Side-chain replacements in a minibinder against a DUF4136 protein

The target was a DUF4136 domain-containing protein from Cytophagales.

Target sequence: MKKLMWVLALLPVQFAMAQNITVNADKKLNTDFTKYKTYAYASQVDSKLDEGFYFLNDLVLKKRIRDAVTFAMDGRGYKYTRTKPDLLVNFRVFDKPATIKGFTGYGQRYWSNEEYRDPESATTYDVKAGTLLLSLLDMKTGQVVWQGFASGLMDGNVFNRNEDKIREAVTLIFDKYNTRADGISKR

Starting minibinder sequence: SDPDFPVVNREILEIIYIEDGDTDEVTEVLIIVLEIDENGRRRRRRFTIDARTGRLIESIIIEQD

This is the structural model for those sequences.
């Protein structure tokens, strides 16, 4: 006799994770991520190569994002340090639409001493209001080597500050980050 | 000045403020500078500055043509 499994548990887990938060990530080409072991935080970044500059003055939101990032980084075997970290973590929130730059062509144009090698190779992302951007910078070079962003984080007309929602967003962003500092594939 | 790289122009590309994770105080400032010599060669230099004293801690060339 056949069972009624038309209920399909498909509705529970997969559906909830996909519904309200969308995620994208971008990685600088030809970067050896296995060399990074330690991190610290950068409170702001001012760059002519990366349009957009943002202070996060919401201390509650800043702490919730930082706590979620600390959990994600530590869980991957990275160590926080005040002394010569390998990576700097920066994050920005967008309460209005903006454009962020991808990595394709960005660093190569600059490094090749060709000012406009191939503008069509540059990648940009139009982000909506309610986007959290996380950037990993190589401390030695100051370059962004990886970035991930999550959209769908508005609560009415303000950026969502709910701790569980922030943790979910950061978790989903770091699910796109495929490197660990401890060499363990799965935990 | 470096005689092998006679700089004629400098441009600040990036300023990065490193924070203490416990106190939120800025502890170091990184300044990434583009240097261009008289022949048009380009290199990037990083200055590391103690945020409390303003003293230069380190100056390194990151990358050069």
């Amino acid at each position: 006799m056949k069972k009624l499994m038309w209920v399909l548990a498909l509705l529970p887990v997969q559906f909830a994770m996909a519904q309200n938060i969308t995620v994208n990530a971008d990685k600088k080409l030809n970067t050896d991520f296995t060399k990074y072991k330690t991190y610290a935080y950068a409170s702001q970044v001012d760059s002519k190569l990366d349009e957009g500059f943002y202070f996060l003055n919401d201390l509650v939101l800043k702490k919730r994002i930082r706590d979620a990032v600390t959990f994600a980084m530590d869980g991957r075997g990275y160590k926080y340090t005040r002394t010569k970290p390998d990576l700097l973590v920066n994050f920005r929130v967008f309460d209005k639409p903006a454009t962020i730059k991808g990595f394709t062509g960005y660093g190569q144009r600059y490094w090749s001493n060709e000012e406009y090698r191939d503008p069509e190779s540059a990648t940009t992302y139009d982000v909506k209001a309610g986007t959290l951007l996380l950037s990993l910078l190589d401390m030695k070079t100051g370059q962004v080597v990886w970035q991930g962003f999550a959209s769908g984080l508005m609560d009415g007309n303000v950026f969502n500050r709910n701790e569980d929602k922030i943790r979910e967003a950061v978790t989903l962003i770091f699910d796109k980050y495929n490197t660990r500092a401890d060499g363990i594939s799965k935990r | 000045s470096d005689p092998d790289f006679p700089v004629v122009n400098r441009e600040i590309l990036e300023i990065i403020y490193i924070e203490d994770g416990d106190t939120d105080e800025v502890t170091e400032v990184l300044i990434i500078v583009l240097e261009i010599d008289e022949n048009g060669r380009r290199r990037r230099r990083r200055f590391t500055i103690d945020a409390r004293t303003g003293r230069l801690i380190e100056s390194i060339i990151i990358e050069q043509d």

All structures and outcomes here were predicted by computer rather than measured, and real binding may differ.

The first design made the replacements Ile18Tyr/Glu63Trp in the starting binder, and the modelled interface deteriorated severely. In the parent, meaning the best design so far, Ile18 on the first strand rested against the target's Leu88 and Met139, while Glu63 on the fourth strand only grazed target Trp111. The variant could not be placed reliably on the target. Tyrosine may have been too large or too polar for that hydrophobic patch, although its effect could not be separated from that of the tryptophan.

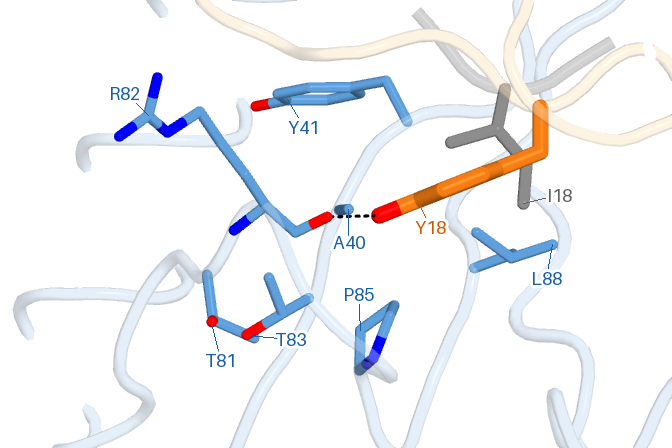
Ile18Tyr near target Tyr41, Arg82 and Leu88, with the old side chain in gray, the new one in orange and the target's residues in blue. Only one of the repeated predictions is pictured each time, with dashes for its possible hydrogen bonds; a bond that most other predictions lack is treated as absent in the text.

Ile62Arg, on the binder's fourth strand, was predicted to diminish binding greatly. The isoleucine had lain against target Thr141, and with arginine no dependable bound arrangement emerged. A compact hydrocarbon side chain can cover a threonine's methyl group, whereas a long, charged one needs water or polar partners, which may explain the loss.

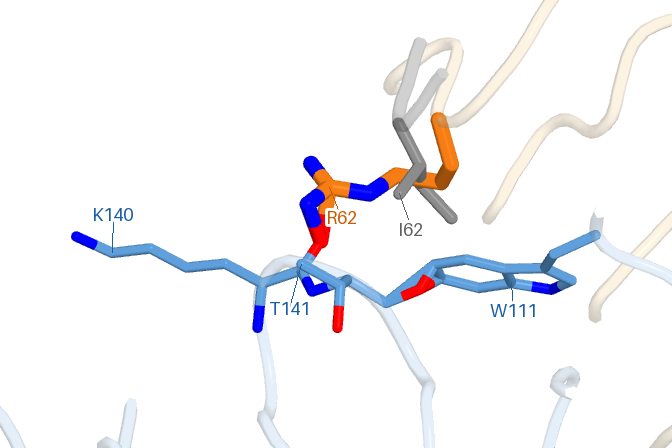
Ile62Arg beside target Trp111, Lys140 and Thr141.

With Glu14Tyr/Arg44His, predicted binding was essentially unchanged, and the parent was kept. On the first strand, binder Glu14 had leaned on target Ser47; the tyrosine instead met target Trp111 and Gly142 and hydrogen bonded to the backbone of Thr141. On the third strand, binder Arg44 had contacted target Gln143, while histidine only brushed Asn113. A gain at one position may have offset a loss at the other, or neither may have mattered much.

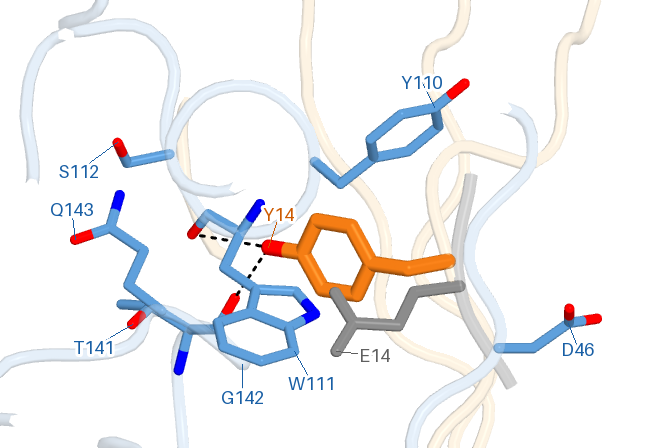
Glu14Tyr among target Trp111, Thr141, Gly142 and Gln143.

The modelled interface deteriorated sharply with Ile16Arg. From the binder's first strand, Ile16 had nestled against target Val45, Leu137 and Gly142, and the arginine variant had no well-defined position on the target. Those nonpolar neighbours offered nothing to balance a positive charge, so the cost of taking arginine out of water was a likely cause.

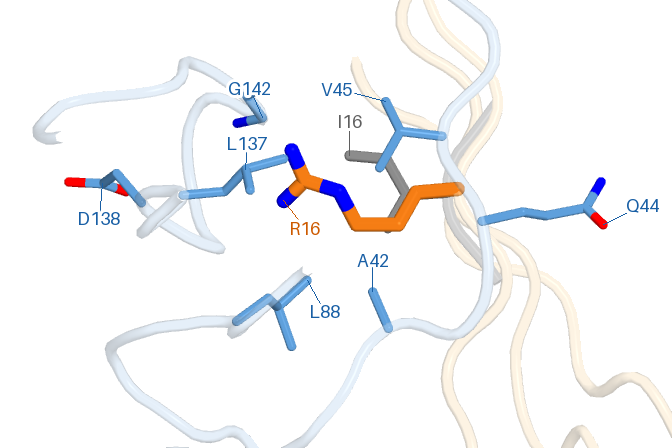
Ile16Arg laid onto the parent's pose, with target Val45, Leu137 and Gly142.

Asp20Ala, in the loop after the binder's first strand, was predicted to diminish binding by a large margin. Aspartate had lain against target Arg82 and formed a salt bridge with it, whereas alanine made only glancing contact with target Arg66, Tyr80 and Arg82. The salt bridge from binder Asp24 to target Arg66 also disappeared. Binder Leu13 gained contact with target Trp111, and the backbone of binder Gly21 gained a hydrogen bond to target Arg66, but these did not compensate. The loop appeared to depend on pairing its negative charges with the target's arginines.

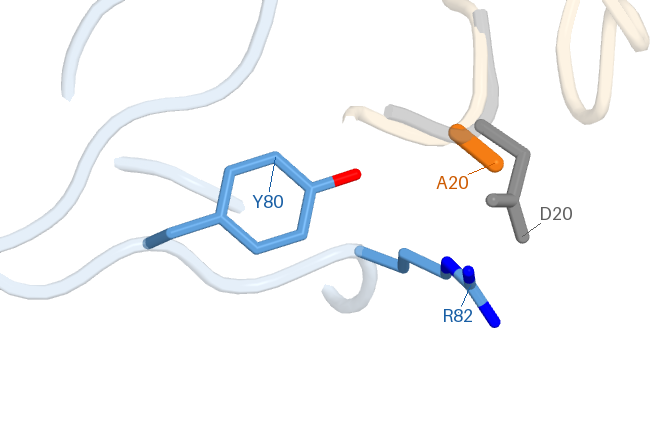
Asp20Ala next to target Tyr80 and Arg82.

The next design carried Ile18Glu alone, and its modelled interface deteriorated drastically. Where the binder's isoleucine had fitted against target Leu88 and Met139, glutamate left no trustworthy model of the complex. A carboxylate is poorly accommodated between hydrophobic side chains. Taken with the earlier tyrosine design, this suggested a preference for a nonpolar residue of moderate size.

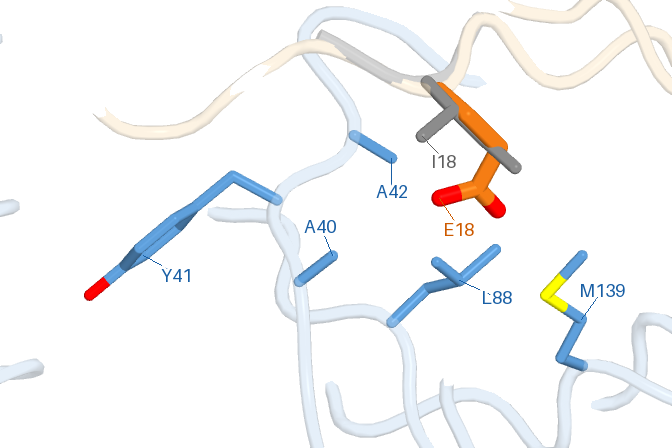
Ile18Glu superimposed on the parent's pose, with target Tyr41, Leu88 and Met139.

Arg42Gln/Glu63Val was predicted to diminish binding. On the third strand, binder Gln42 kept the arginine's contact with target Asn113 and added one with Arg117, while binder Val63 skimmed target Trp111 much as glutamate had. Elsewhere, binder Ile16 lost contact with target Gly142. These small shifts did not clearly explain the decline, and neither replacement could be singled out.

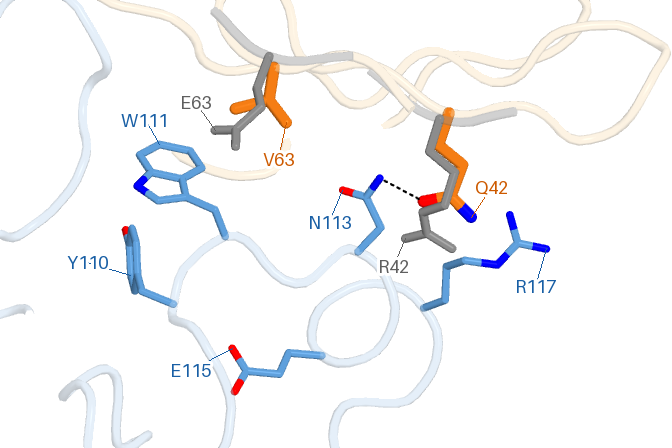
Arg42Gln/Glu63Val with target Trp111, Asn113 and Arg117.

A large deterioration of the modelled interface followed Ile18Glu/Leu34Val. Binder Leu34, on the second strand, had no consistent contact with the target in the parent, while Ile18 supplied the packing against target Leu88 and Met139. Again, the binder's placement became uncertain. Because Ile18Glu had done the same by itself, this design showed only that the valine did not rescue it.

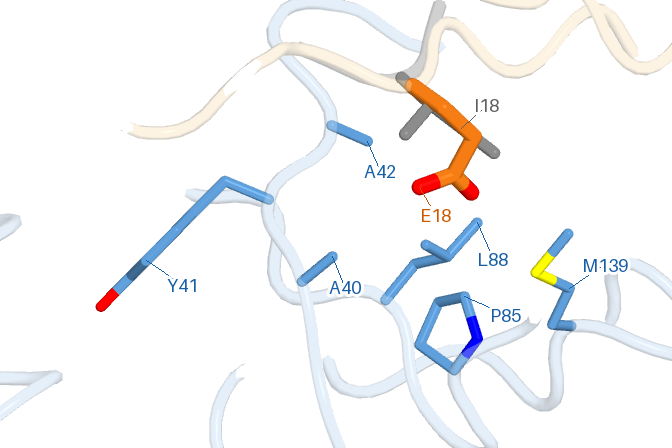
Ile18Glu from the double replacement, laid onto the parent's pose near target Pro85, Leu88 and Met139.

For Ile16Phe/Arg44Leu, the prediction was diminished binding. Binder Phe16 still reached target Leu137, but exchanged the isoleucine's other partners, Val45 and Gly142, for Ala42 and Gln44. Binder Leu44 settled on target Trp111, whereas arginine had touched Gln143. Along the first strand, binder Glu14 gained a hydrogen bond to target Ser47, and binder Ile15 gained packing and a backbone hydrogen bond with target Val45. New contacts therefore did not guarantee a better design. Phenylalanine seemed less disruptive than arginine at position 16, as expected of a hydrophobic site, though either replacement could have caused the decline.

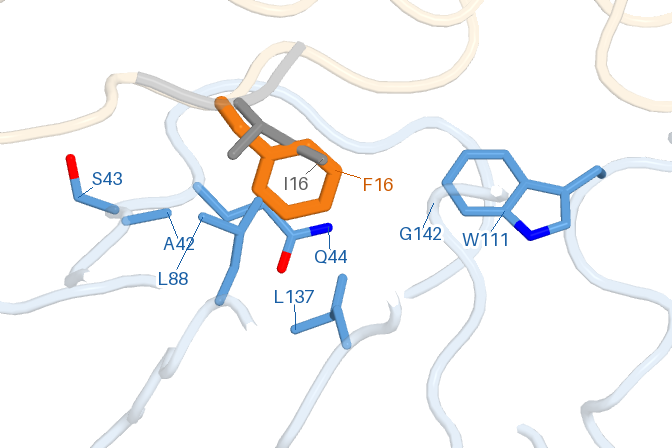
Ile16Phe among target Ala42, Gln44, Leu137 and Gly142.

Ile12Thr/Ile15Thr was predicted to boost binding, and this design became the parent. Both positions lay on the first strand. Binder residue 12 made only faint contact with target Lys48 before and after, and binder residue 15 kept its backbone hydrogen bond with target Asp46, so these contacts did not explain the gain. Threonine shares isoleucine's branched shape, which suits a β-strand, and may have preserved the strand while reducing exposed hydrophobic surface. The two replacements were carried forward together, and their separate contributions remained unknown.

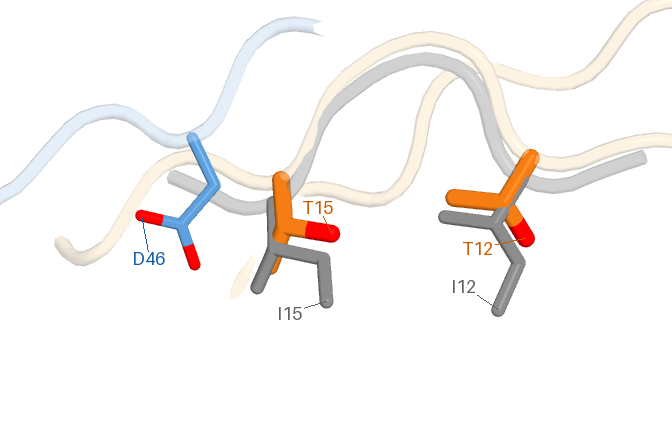
Ile12Thr/Ile15Thr shown with target Asp46.

When Arg42Lys/Glu63Met was made in the new parent, the modelled interface deteriorated. In this background, neither arginine nor lysine at binder position 42 engaged the target consistently. Binder Glu63, however, had rested on target Trp111, and methionine only grazed Asn113 and Gln143. The first strand's contacts also shifted: target Val45 lost binder Glu14 and Ile16 as partners and gained Tyr17, binder Glu14 packed and hydrogen bonded with target Gln44, and binder Tyr17 lost a backbone hydrogen bond to target Ser43. Either the loss at Trp111 or this rearrangement could have contributed.

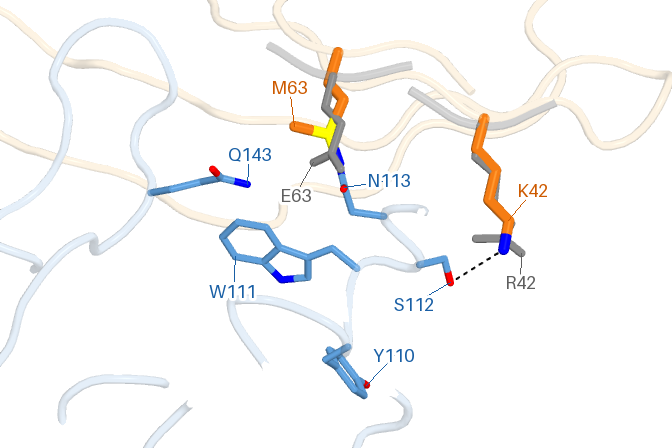
Arg42Lys/Glu63Met near target Trp111, Asn113 and Gln143.

Glu58Tyr, on the binder's fourth strand, was predicted to diminish binding strongly. Neither the glutamate nor the tyrosine made a lasting contact with the target, so the interface offered no explanation. An effect on the binder's own sheet or on its charge balance was possible, but speculative.

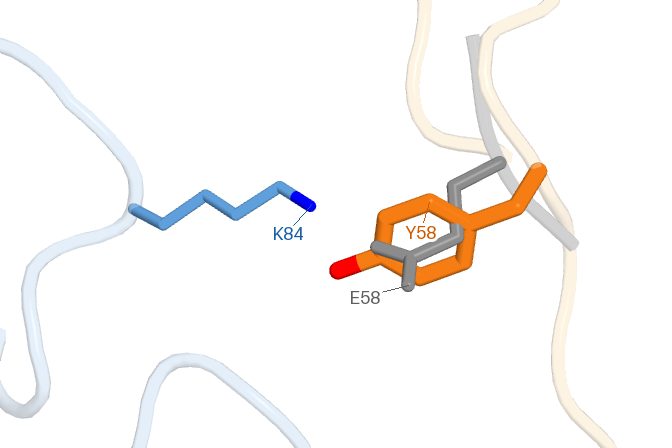
Glu58Tyr shown with target Lys84.

With Ile32Thr, the modelled interface deteriorated greatly. Ile32, on the binder's second strand, had covered target Gly142, and the threonine variant found no reliable fit. Glycine has no side chain, so a partner must reach all the way to its backbone, and threonine was perhaps too short and polar for that role. The same exchange had been accepted at positions 12 and 15, where the isoleucine side chains did little packing against the target.

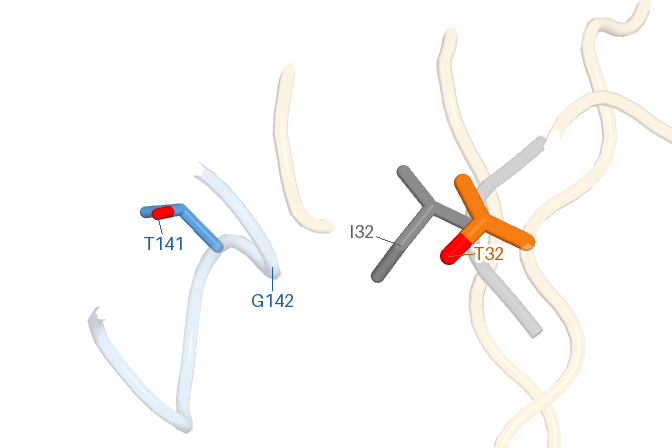
Ile32Thr beside target Thr141 and Gly142.

The loop replacement Asp22Trp was predicted to diminish binding. Binder Asp22 had formed a salt bridge with target Arg82, which tryptophan scarcely reached, and binder Glu14 also lost contact with target Val45. Although aromatic rings can stack on arginine, this one apparently offered no substitute for the charge pair. The penalty was smaller than that of Asp20Ala in the earlier parent.

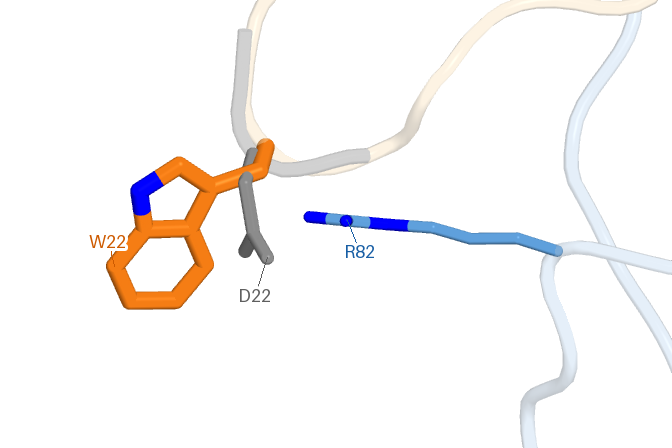
Asp22Trp next to target Arg82.

Arg46Asp/Ile60Leu brought a steep deterioration of the modelled interface. From the third strand, binder Arg46 had hydrogen bonded to the backbone of target Met139 and Lys140 and lain along Lys140, which binder Ile60 also touched from the fourth strand. The variant yielded no convincing complex. Aspartate lacks both the reach of arginine and its ability to donate hydrogen bonds to backbone carbonyls, making it the likelier cause, though leucine's different shape may also have mattered.

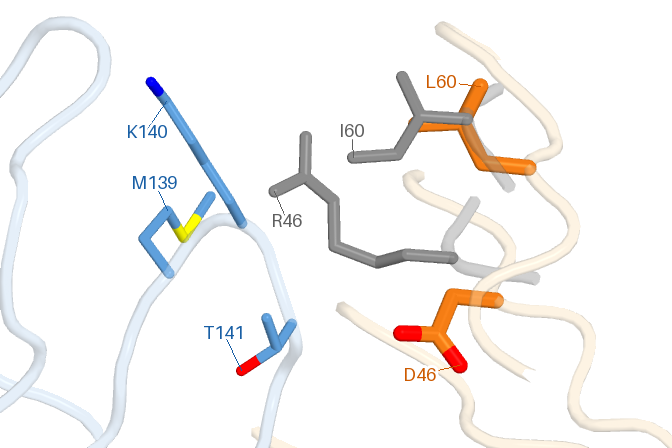
Arg46Asp/Ile60Leu with target Met139, Lys140 and Thr141.

On the binder's second strand, Glu28Met was predicted to diminish binding severely. Glutamate had made only marginal contact with target Met139, yet the methionine variant could not be positioned with any certainty. So light a contact did not account for so large an effect. Placing a hydrophobic residue near a hydrophobic target residue was evidently not enough to make a better interface.

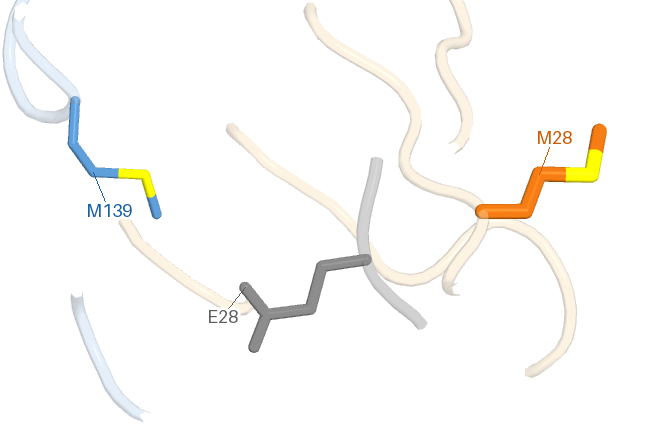
Glu28Met laid onto the parent's pose beside target Met139.

Tyr17Arg left predicted binding about level with the parent and was not carried forward. On the first strand, binder Tyr17 had made backbone hydrogen bonds with target Ser43 and Gln44 and rested against Gln44. Arginine retained the backbone pairing with Ser43 and leaned on target Val45 instead. This position seemed to act mainly through its backbone. Neighbouring side chains in a strand point to opposite faces, which may explain why arginine was tolerated here but not at position 16.

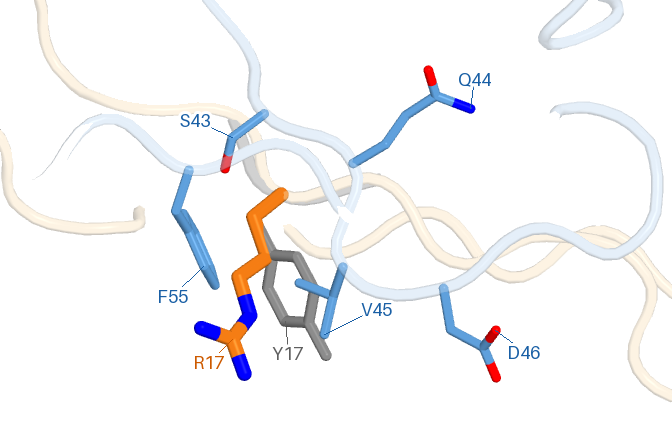
Tyr17Arg alongside target Ser43, Gln44 and Val45.

The modelled interface improved with Gly21Ile, and the replacement was kept. In the binder's loop, glycine had offered only a backbone hydrogen bond to target Tyr80. Isoleucine preserved it, added a backbone hydrogen bond to target Arg66, and packed against target Tyr41, Arg66 and Tyr80, although binder Ile16 lost contact with target Gly142. The new side chain probably helped by covering the tyrosine rings and the hydrocarbon stem of the arginine while leaving the loop's salt bridges intact.

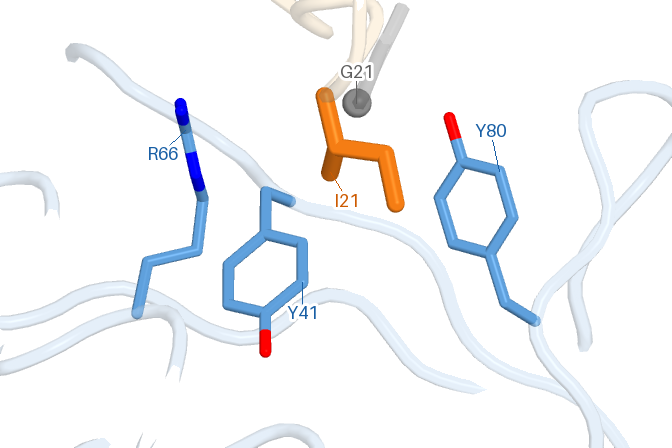
Gly21Ile among target Tyr41, Arg66 and Tyr80.

The best design overall thus carried Ile12Thr/Ile15Thr/Gly21Ile. Its interface was modelled with confidence, and the replacements together were predicted to boost binding greatly over the starting binder.

Final minibinder sequence: SDPDFPVVNRETLETIYIEDIDTDEVTEVLIIVLEIDENGRRRRRRFTIDARTGRLIESIIIEQD

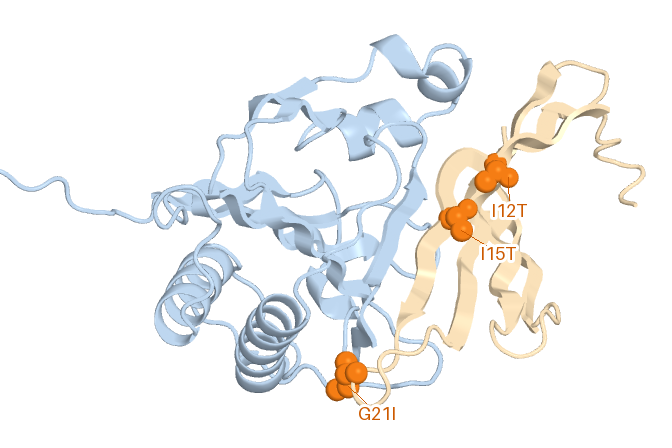
The whole final complex, with the target in pale blue, the binder in pale orange and the side chains that differ from the start as orange spheres.

For this target, the predictions favored a binder whose first strand paired backbone to backbone with the target segment from Tyr41 to Lys48, through binder positions 13, 15, 17 and 19. Some side chains along that strand could vary: threonines at 12 and 15 were favored together, and either tyrosine or arginine served at 17. At its ends, binder Glu11 and Glu19 formed salt bridges with target Lys48 and Lys62, though neither was tested by replacement.

Packing was best served by branched, nonpolar side chains, with binder Ile16 on target Val45, Ile18 on Leu88 and Met139, Ile32 on Gly142, and Ile62 on Thr141. In the binder's loop, the predictions favored aspartates at 20 and 22 facing target Arg82, with Asp24 near target Arg66 and an isoleucine at 21 against target Tyr41, Arg66 and Tyr80. A long hydrogen bond donor at binder position 46, reaching the backbone of target Met139 and Lys140, also appeared worth keeping, although it was only changed as part of a pair.

The predictions argued against charged or polar residues at the hydrophobic positions and against removing the loop's negative charges, and they gave no support to aromatic rings at 16 or 18. They also favored retaining binder Glu28 and Glu58, whose replacement was costly even though they had little or no contact with the target.